Shaping a minibinder against peptide deformylase

The starting design is an 84-residue minibinder that lays its strands alongside the target's, rests a helix on the surface and tucks its tail between target loops and a helix. The target is peptide deformylase from a Flammeovirgaceae bacterium.

Target sequence: MIIKDEAKLRVKCSKASILEASEIISKLERELKRSCERGRSGIGLAAIQIGIPKNVVIVRVIGSNGRQYNVDLVNAKIEKGFDKVCFRKEGCLSFPGKFVRTERYKEILVVNNDVEPHSFIATGLFGVCIQHELDHLNGVLLPDLDIDASRAIRASEK

Starting design: QRSSERVTVRLPDGTTVTLVREAAEVLLRLIERDPDAEFILHGEDEDDDEDGWYDAVVEVRRGGRRPFYVSASRRSPDDDDIYF

Backbone model:
Amino acid sequence: MIIKDEAKLRVKCSKASILEASEIISKLERELKRSCERGRSGIGLAAIQIGIPKNVVIVRVIGSNGRQYNVDLVNAKIEKGFDKVCFRKEGCLSFPGKFVRTERYKEILVVNNDVEPHSFIATGLFGVCIQHELDHLNGVLLPDLDIDASRAIRASEK
Amino acid sequence: QRSSERVTVRLPDGTTVTLVREAAEVLLRLIERDPDAEFILHGEDEDDDEDGWYDAVVEVRRGGRRPFYVSASRRSPDDDDIYF
């Protein structure tokens, strides 16, 4: 069940072991598939969105050729981002019906924080979705990233 | 807003990927510094690019199997309202 309660999502998640990560990925895949079957098409999901406060994320992007590309992230981080742009319509399965304008890196270098760096460069929907899901692992949520609402929040701080 | 300059990088296996210049420079340095690594393109290449947004991953794989890497599989068509 995908969590909609903002307070339950305001958690800093912790590292996962490789063994437990496999189980978490299977649960994420089932919940993402269930959401799509119920008419809410999602391309990513973080473990905290199903109540598991661990650094595990899945991304499932369908290319223009109809193929699905699978990215599984365990204890990953963004090492560097490139070309910050406005992304005009970002949504989240935990905030149904809410789509906001965000500022995202167009391209990112992602690394695994395990013994040896394992890295890849992600672009387009891969890149934006990975940024979105890794934000979840730090309790950073879609309302925080709405560039219009974020400016209003900052203006109210003294 | 000014479009970032895009640069095409030829991976060791002969495939190509087009990135903004700074990202391309990072990728070129990774290729140069790690001659034993594999560089594998997943997703769309330049012919599916609509001038700014294409969906790709360049995996850097260093020997042995690593869990939870990018993979590809056949899937159903997508929907317009997509959640992250």

All structures and binding effects here are predicted by computer, not measured in a laboratory. Each step makes changes to the binder, beginning from the best design so far.

Problem: The first step combines L19F, A23D and E44I. Binder Leu19 lies against target Glu107 and Ile121, Ala23 against target Phe82, and Glu44 hydrogen-bonds to target Ser64. Is the variant predicted to bind worse?

Solution: Yes, far worse, with no reliable bound structure. A charge against an aromatic ring, lost hydrogen bonds or crowding could each be responsible.

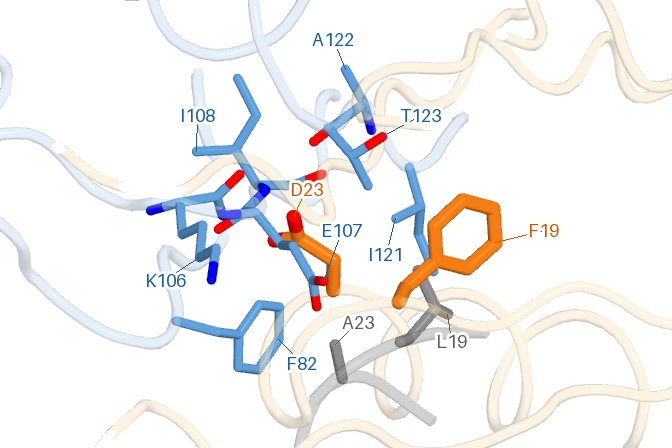
A23D and L19F overlaid on the earlier pose near target Phe82, Glu107 and Ile121, with old side chains gray, new ones orange and target residues blue. These views use one predicted model apiece and draw its polar contacts as dashes; the text counts only contacts that most of the models share.

Problem: D81R reverses the charge of binder Asp81, which forms a salt bridge with target Lys89. Is this modelled as worse at binding than the best design so far?

Solution: Yes, far worse, and its placement becomes uncertain. A long, positive side chain is probably unwelcome beside the lysine.

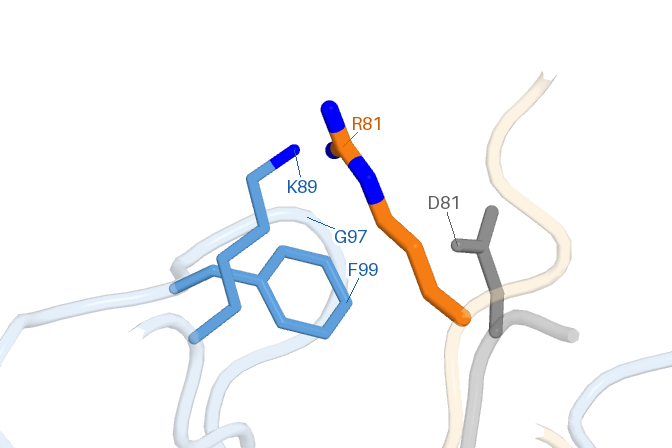
D81R with target Lys89, Gly97 and Phe99.

Problem: D55N, R66E and F84P come together. Binder Asp55 contacts target Leu125 and Phe126, and Arg66 grazes target His118. Phe84 sits in a pocket that includes target Ile43, Phe87, Val128 and His132, and bonds to the backbone of target Gly91. Is a poorer binder expected?

Solution: Yes, much poorer, with no dependable pose. Proline lacks both the aromatic ring and the backbone NH, making it a plausible culprit, though it is not tested alone.

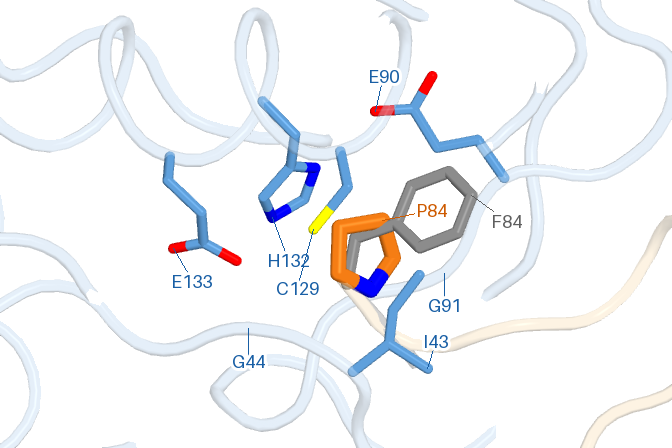
F84P with target Ile43, Gly91 and His132.

Problem: Consider A23V, W53S and Y83E. Binder Ala23 meets target Phe82, Trp53 covers target Val85, Phe87 and Val128, and Tyr83 nestles against target Leu93, Pro96 and Phe99. Would predicted binding be unaffected?

Solution: No, it drops sharply, and the complex cannot be modelled with confidence. Replacing large aromatics with polar residues likely strips away hydrophobic contact, but the blame cannot be divided.

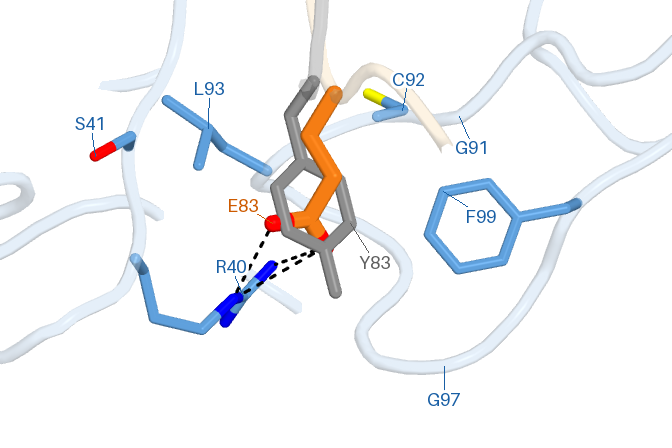
Y83E with target Cys92, Leu93 and Phe99.

Problem: R66I replaces binder Arg66, which only brushes target His118. Is modelled binding tightened or loosened?

Solution: Seemingly neither. Ile66 settles against His118, while binder Asp55 loses its hydrogen bond to target Leu125. Small gains and losses may cancel, and the change is not kept.

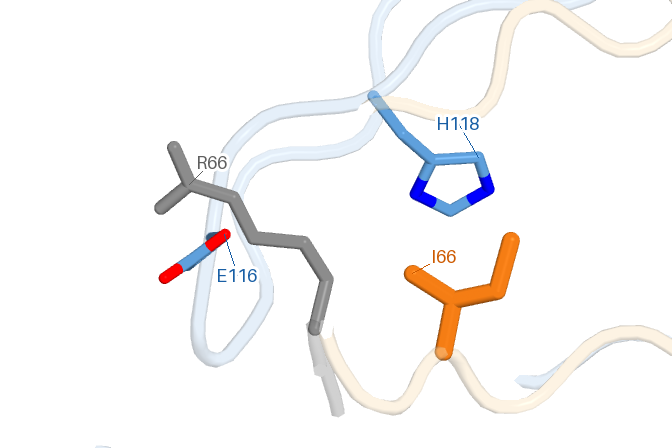
R66I with target Glu116 and His118.

Problem: Binder Arg75 lies along target Gln68 and hydrogen-bonds to it. Does R75W leave computed binding unchanged?

Solution: Yes, essentially. Trp75 touches target Cys36 instead, apparently trading one modest contact for another. Arginine stays.

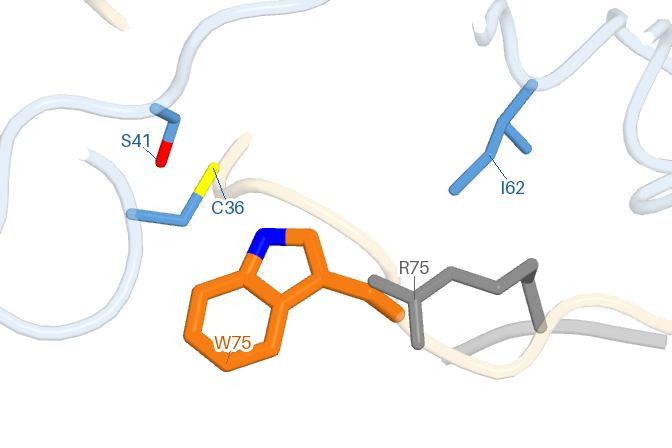
R75W near target Cys36, Ser41 and Ile62, with the old binder overlaid on the new pose.

Problem: F84W enlarges the binder's terminal ring, which is enclosed by target residues including Ile43, Leu125, Val128 and His132. Is the variant predicted to bind worse?

Solution: Yes, far worse, with no convincing placement. Tryptophan is also aromatic, so the pocket seems to select for size and shape, with little room beyond phenylalanine.

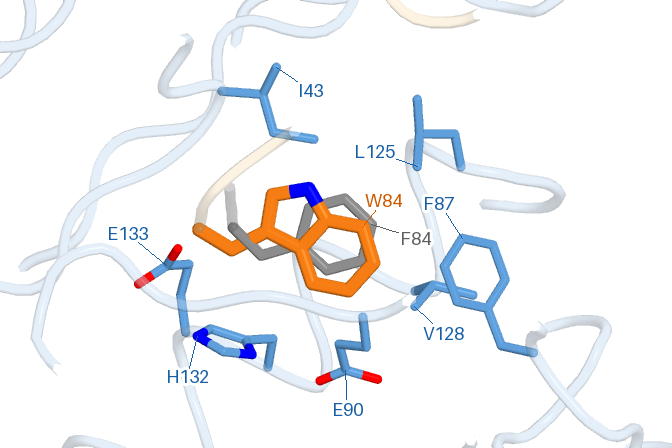
F84W with target Ile43, Phe87, Val128 and His132.

Problem: The next step joins V57K, P67R and F68Y. Binder Val57 rests on target Phe120, Ala122 and Phe126, Pro67 has no lasting contact, and Phe68 skims target Asp72. Is this modelled as worse than the best design so far?

Solution: Yes, by a wide margin, and no trustworthy complex emerges. Lysine would be costly to bury on that hydrophobic patch, although the other changes may contribute.

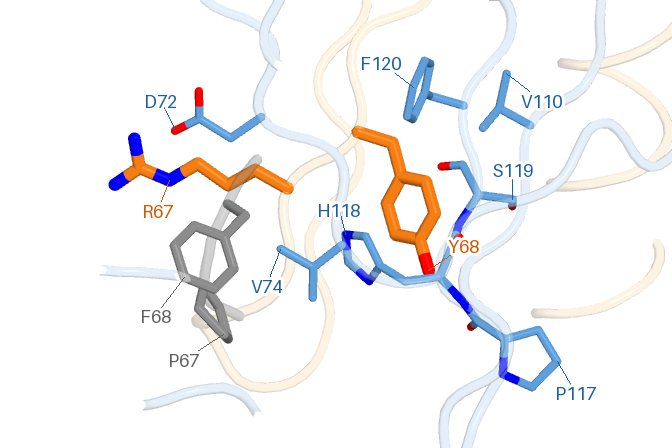
F68Y and P67R overlaid on the earlier pose near target Asp72, His118 and Phe120.

Problem: L19F now comes with L27V and F68H. Binder Leu19 and Leu27 both touch target Ile121, and Phe68 just reaches target Asp72. Is a poorer binder expected?

Solution: Yes, far poorer, with its position unresolved. Resizing both leucines may spoil the fit around Ile121. L19F also appears in the first step, which makes it a suspect without proving anything.

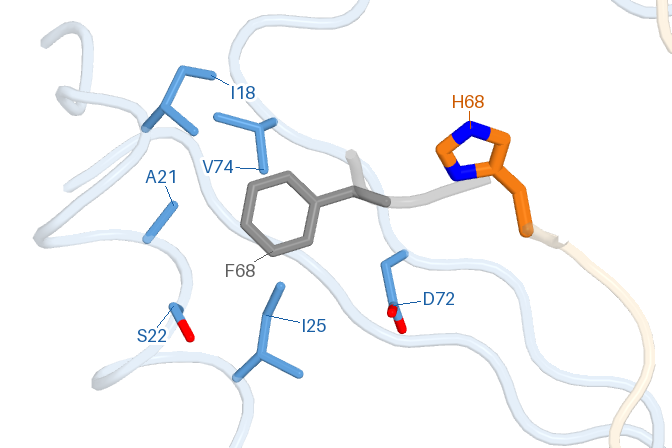
F68H overlaid on the earlier pose near target Ile25, Asp72 and Val74.

Problem: Binder Ala72 sits against target Tyr69, just past the end of a binder strand. Would A72L leave predicted binding unaffected?

Solution: No, it falls steeply, leaving no credible pose. Leucine may be too bulky here, disturbing either the neighbouring strand pairing or the binder's own fold.

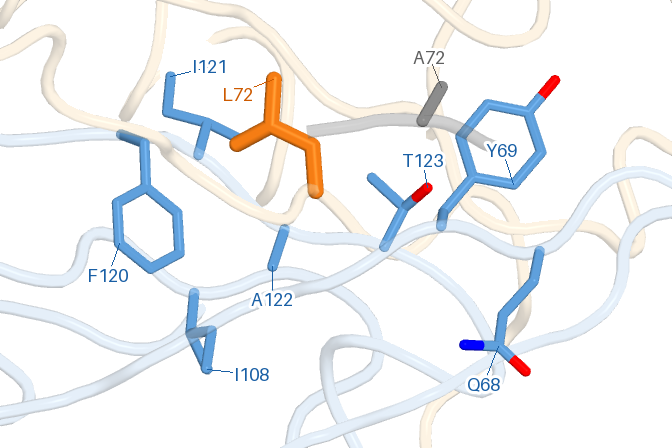
A72L overlaid on the earlier pose near target Gln68, Tyr69 and Phe120.

Problem: Y69E, S73G and I82L arrive together. Binder Tyr69 lightly touches target Asn70 and Asp72, Ser73 pairs its backbone with target Gln68, and Ile82 leans on target Ile43. Is modelled binding tightened or loosened?

Solution: Tightened, by the look of it, and all three changes are carried forward. Glu69 pairs its backbone with target Asn70, Gly73 pairs with target Gly66, and Leu82 keeps the Ile43 contact. The strand pairing appears to shift into a better arrangement, but no single change can take the credit.

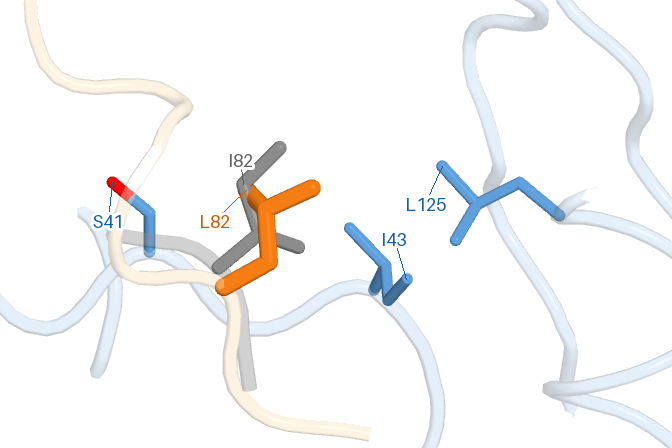
I82L with target Ser41, Ile43 and Leu125.

Problem: Binder Asp81 now touches target Phe99 as well as bridging to target Lys89. Does D81E leave computed binding unchanged?

Solution: Yes, about the same. Glu81 keeps the Phe99 contact but loses the salt bridge, suggesting that the bridge contributes little. Aspartate is retained.

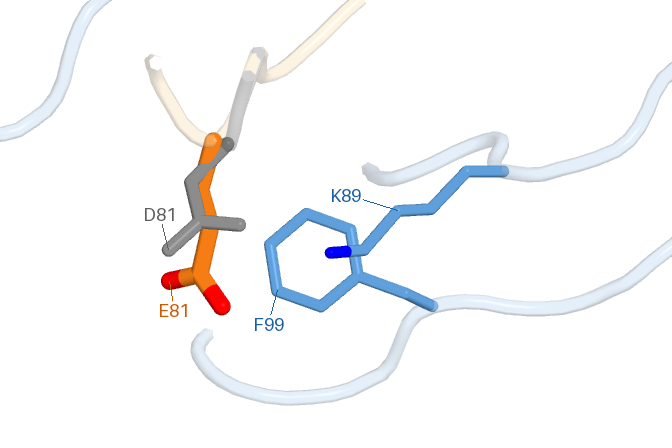
D81E with target Lys89 and Phe99.

Problem: D55I removes the charge from binder Asp55, which at this stage lies along target Gly63, Ser64 and Asn65, hydrogen-bonding to Ser64. Is the variant predicted to bind worse?

Solution: No, better, and it becomes the best design so far. Ile55 turns to target Tyr69, Gly124, Leu125 and Phe126, while binder Asp45 picks up a hydrogen bond to Ser64. Covering this largely hydrophobic patch probably outweighs polar bonds for which water competes.

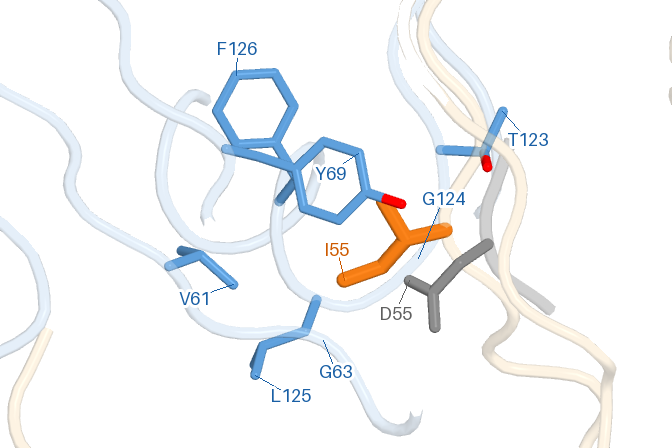
D55I with target Tyr69, Leu125 and Phe126.

Problem: Take E59S, F68Y and D80E. Binder Glu59 hydrogen-bonds to target His118, Phe68 now rests on target Val71 and Phe126, and Asp80 grazes target Lys89. Is this modelled as worse than the best design so far?

Solution: Yes, worse, so it is set aside. Ser59 loses hold of His118, Tyr68 exchanges Phe126 for target Phe120, and Glu80 gains a hydrogen bond to target Ser41. The lost histidine contact or a hydroxyl in hydrophobic surroundings could explain the decline.

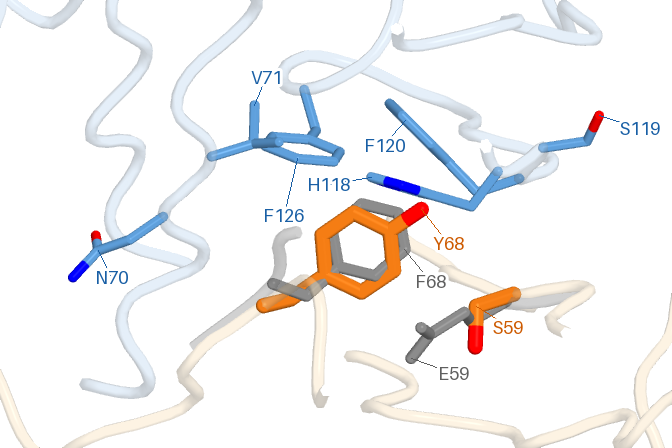
F68Y and E59S with target Val71, His118, Phe120 and Phe126.

Problem: D81A trims binder Asp81, the partner of target Lys89 and Phe99, to a methyl group. Is a poorer binder expected?

Solution: No, an equivalent one, and it is not adopted. Ala81 makes no persistent contact. The salt bridge therefore looks dispensable, and the earlier arginine result more likely reflects added positive charge or bulk.

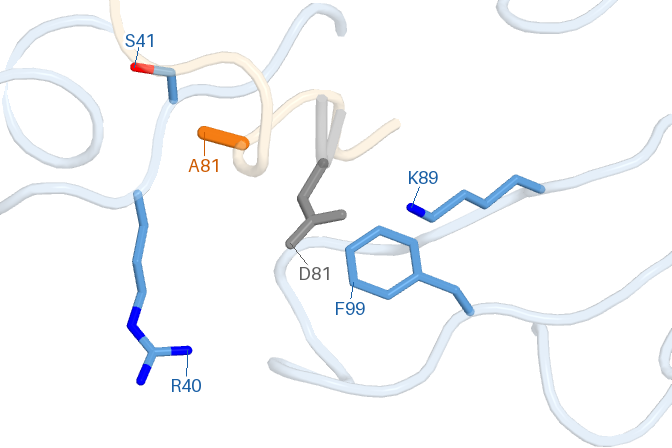
D81A with target Lys89 and Phe99.

Problem: Binder Pro67 sits in a loop with no stable hold on the target. Would P67L leave predicted binding unaffected?

Solution: No, it rises, and the change is kept. Leu67 reaches target Val71, His118 and Phe120. A few contacts elsewhere fade, but filling this mostly nonpolar site seems to more than compensate.

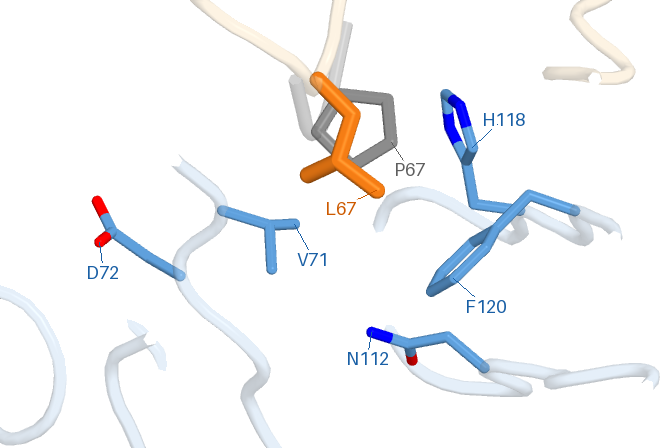
P67L with target Val71, His118 and Phe120.

Problem: V60I, G63N and S71T are combined. Binder Val60 and Ser71 pair their backbones with target Ser119 and Gln68 respectively, while Gly63 has no regular partner. Is modelled binding tightened or loosened?

Solution: Seemingly neither, and none is kept. Both pairings survive, Thr71 adds a hydrogen bond to target Asn70, and Asn63 only skims target Glu116. Backbone bonds may matter more here than these modest side-chain differences.

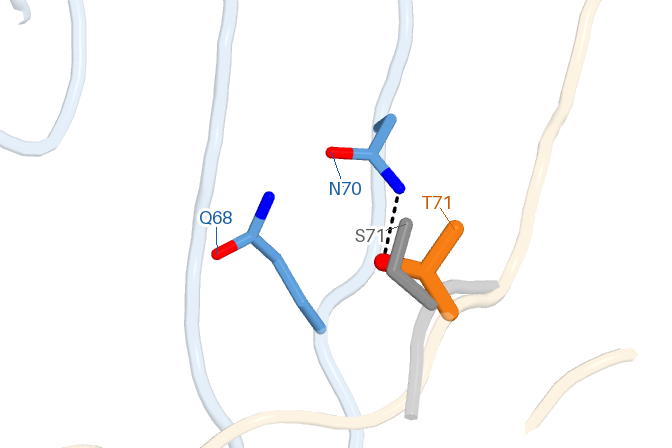
S71T with target Gln68 and Asn70.

Problem: S71T alone adds a methyl group to binder Ser71, the backbone partner of target Gln68. Does it leave computed binding unchanged?

Solution: Yes, essentially, so serine remains. Thr71 again keeps the pairing and bonds to target Asn70, a bond that is perhaps little better than one to water.

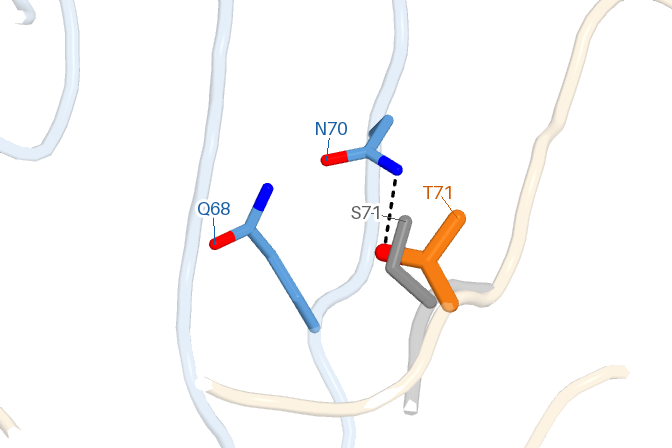
S71T alone, with target Gln68 and Asn70.

The best design overall carries D55I, P67L, Y69E, S73G and I82L. It is predicted to bind far better than the starting design, with a confidently modelled interface.

Final design: QRSSERVTVRLPDGTTVTLVREAAEVLLRLIERDPDAEFILHGEDEDDDEDGWYIAVVEVRRGGRRLFEVSAGRRSPDDDDLYF

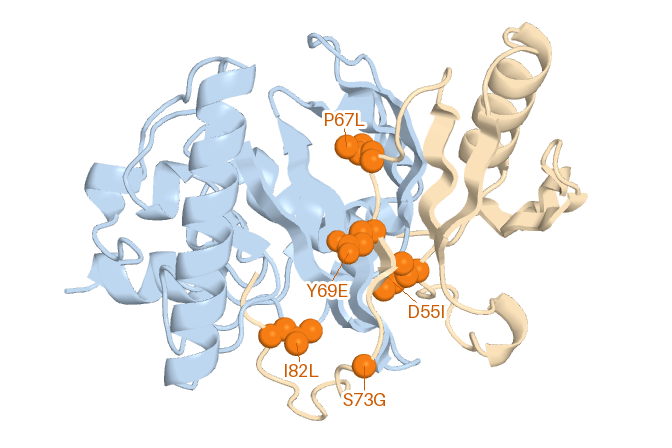
The final complex, with the target pale blue, the binder pale orange and side chains that differ from the start as orange spheres.

For this target, the predictions favor strand pairing on two fronts: binder Ala56, Val58 and Val60 with target Thr123, Ile121 and Ser119, and binder Glu69 and Ser71 with target Asn70 and Gln68. Between these, they favor hydrophobic side chains, with binder Ile55, Val57, Leu67 and Phe68 covering target Tyr69, Val71, Phe120 and Phe126. The gains at binder positions 55 and 67 are each shown by a single change.

They also favor phenylalanine at binder position 84, in the pocket by target Ile43 and His132. Binder Tyr83 and Trp53 supply broad aromatic contact, and Leu19 and Leu27 cover target Ile121, though these were only altered alongside other changes. Binder positions 66, 71 and 75 tolerate substitution, and position 81 needs no salt bridge.

The predictions argue against tryptophan at binder position 84, leucine at 72 and arginine at 81 and, less certainly, against placing charges on the target's hydrophobic patches.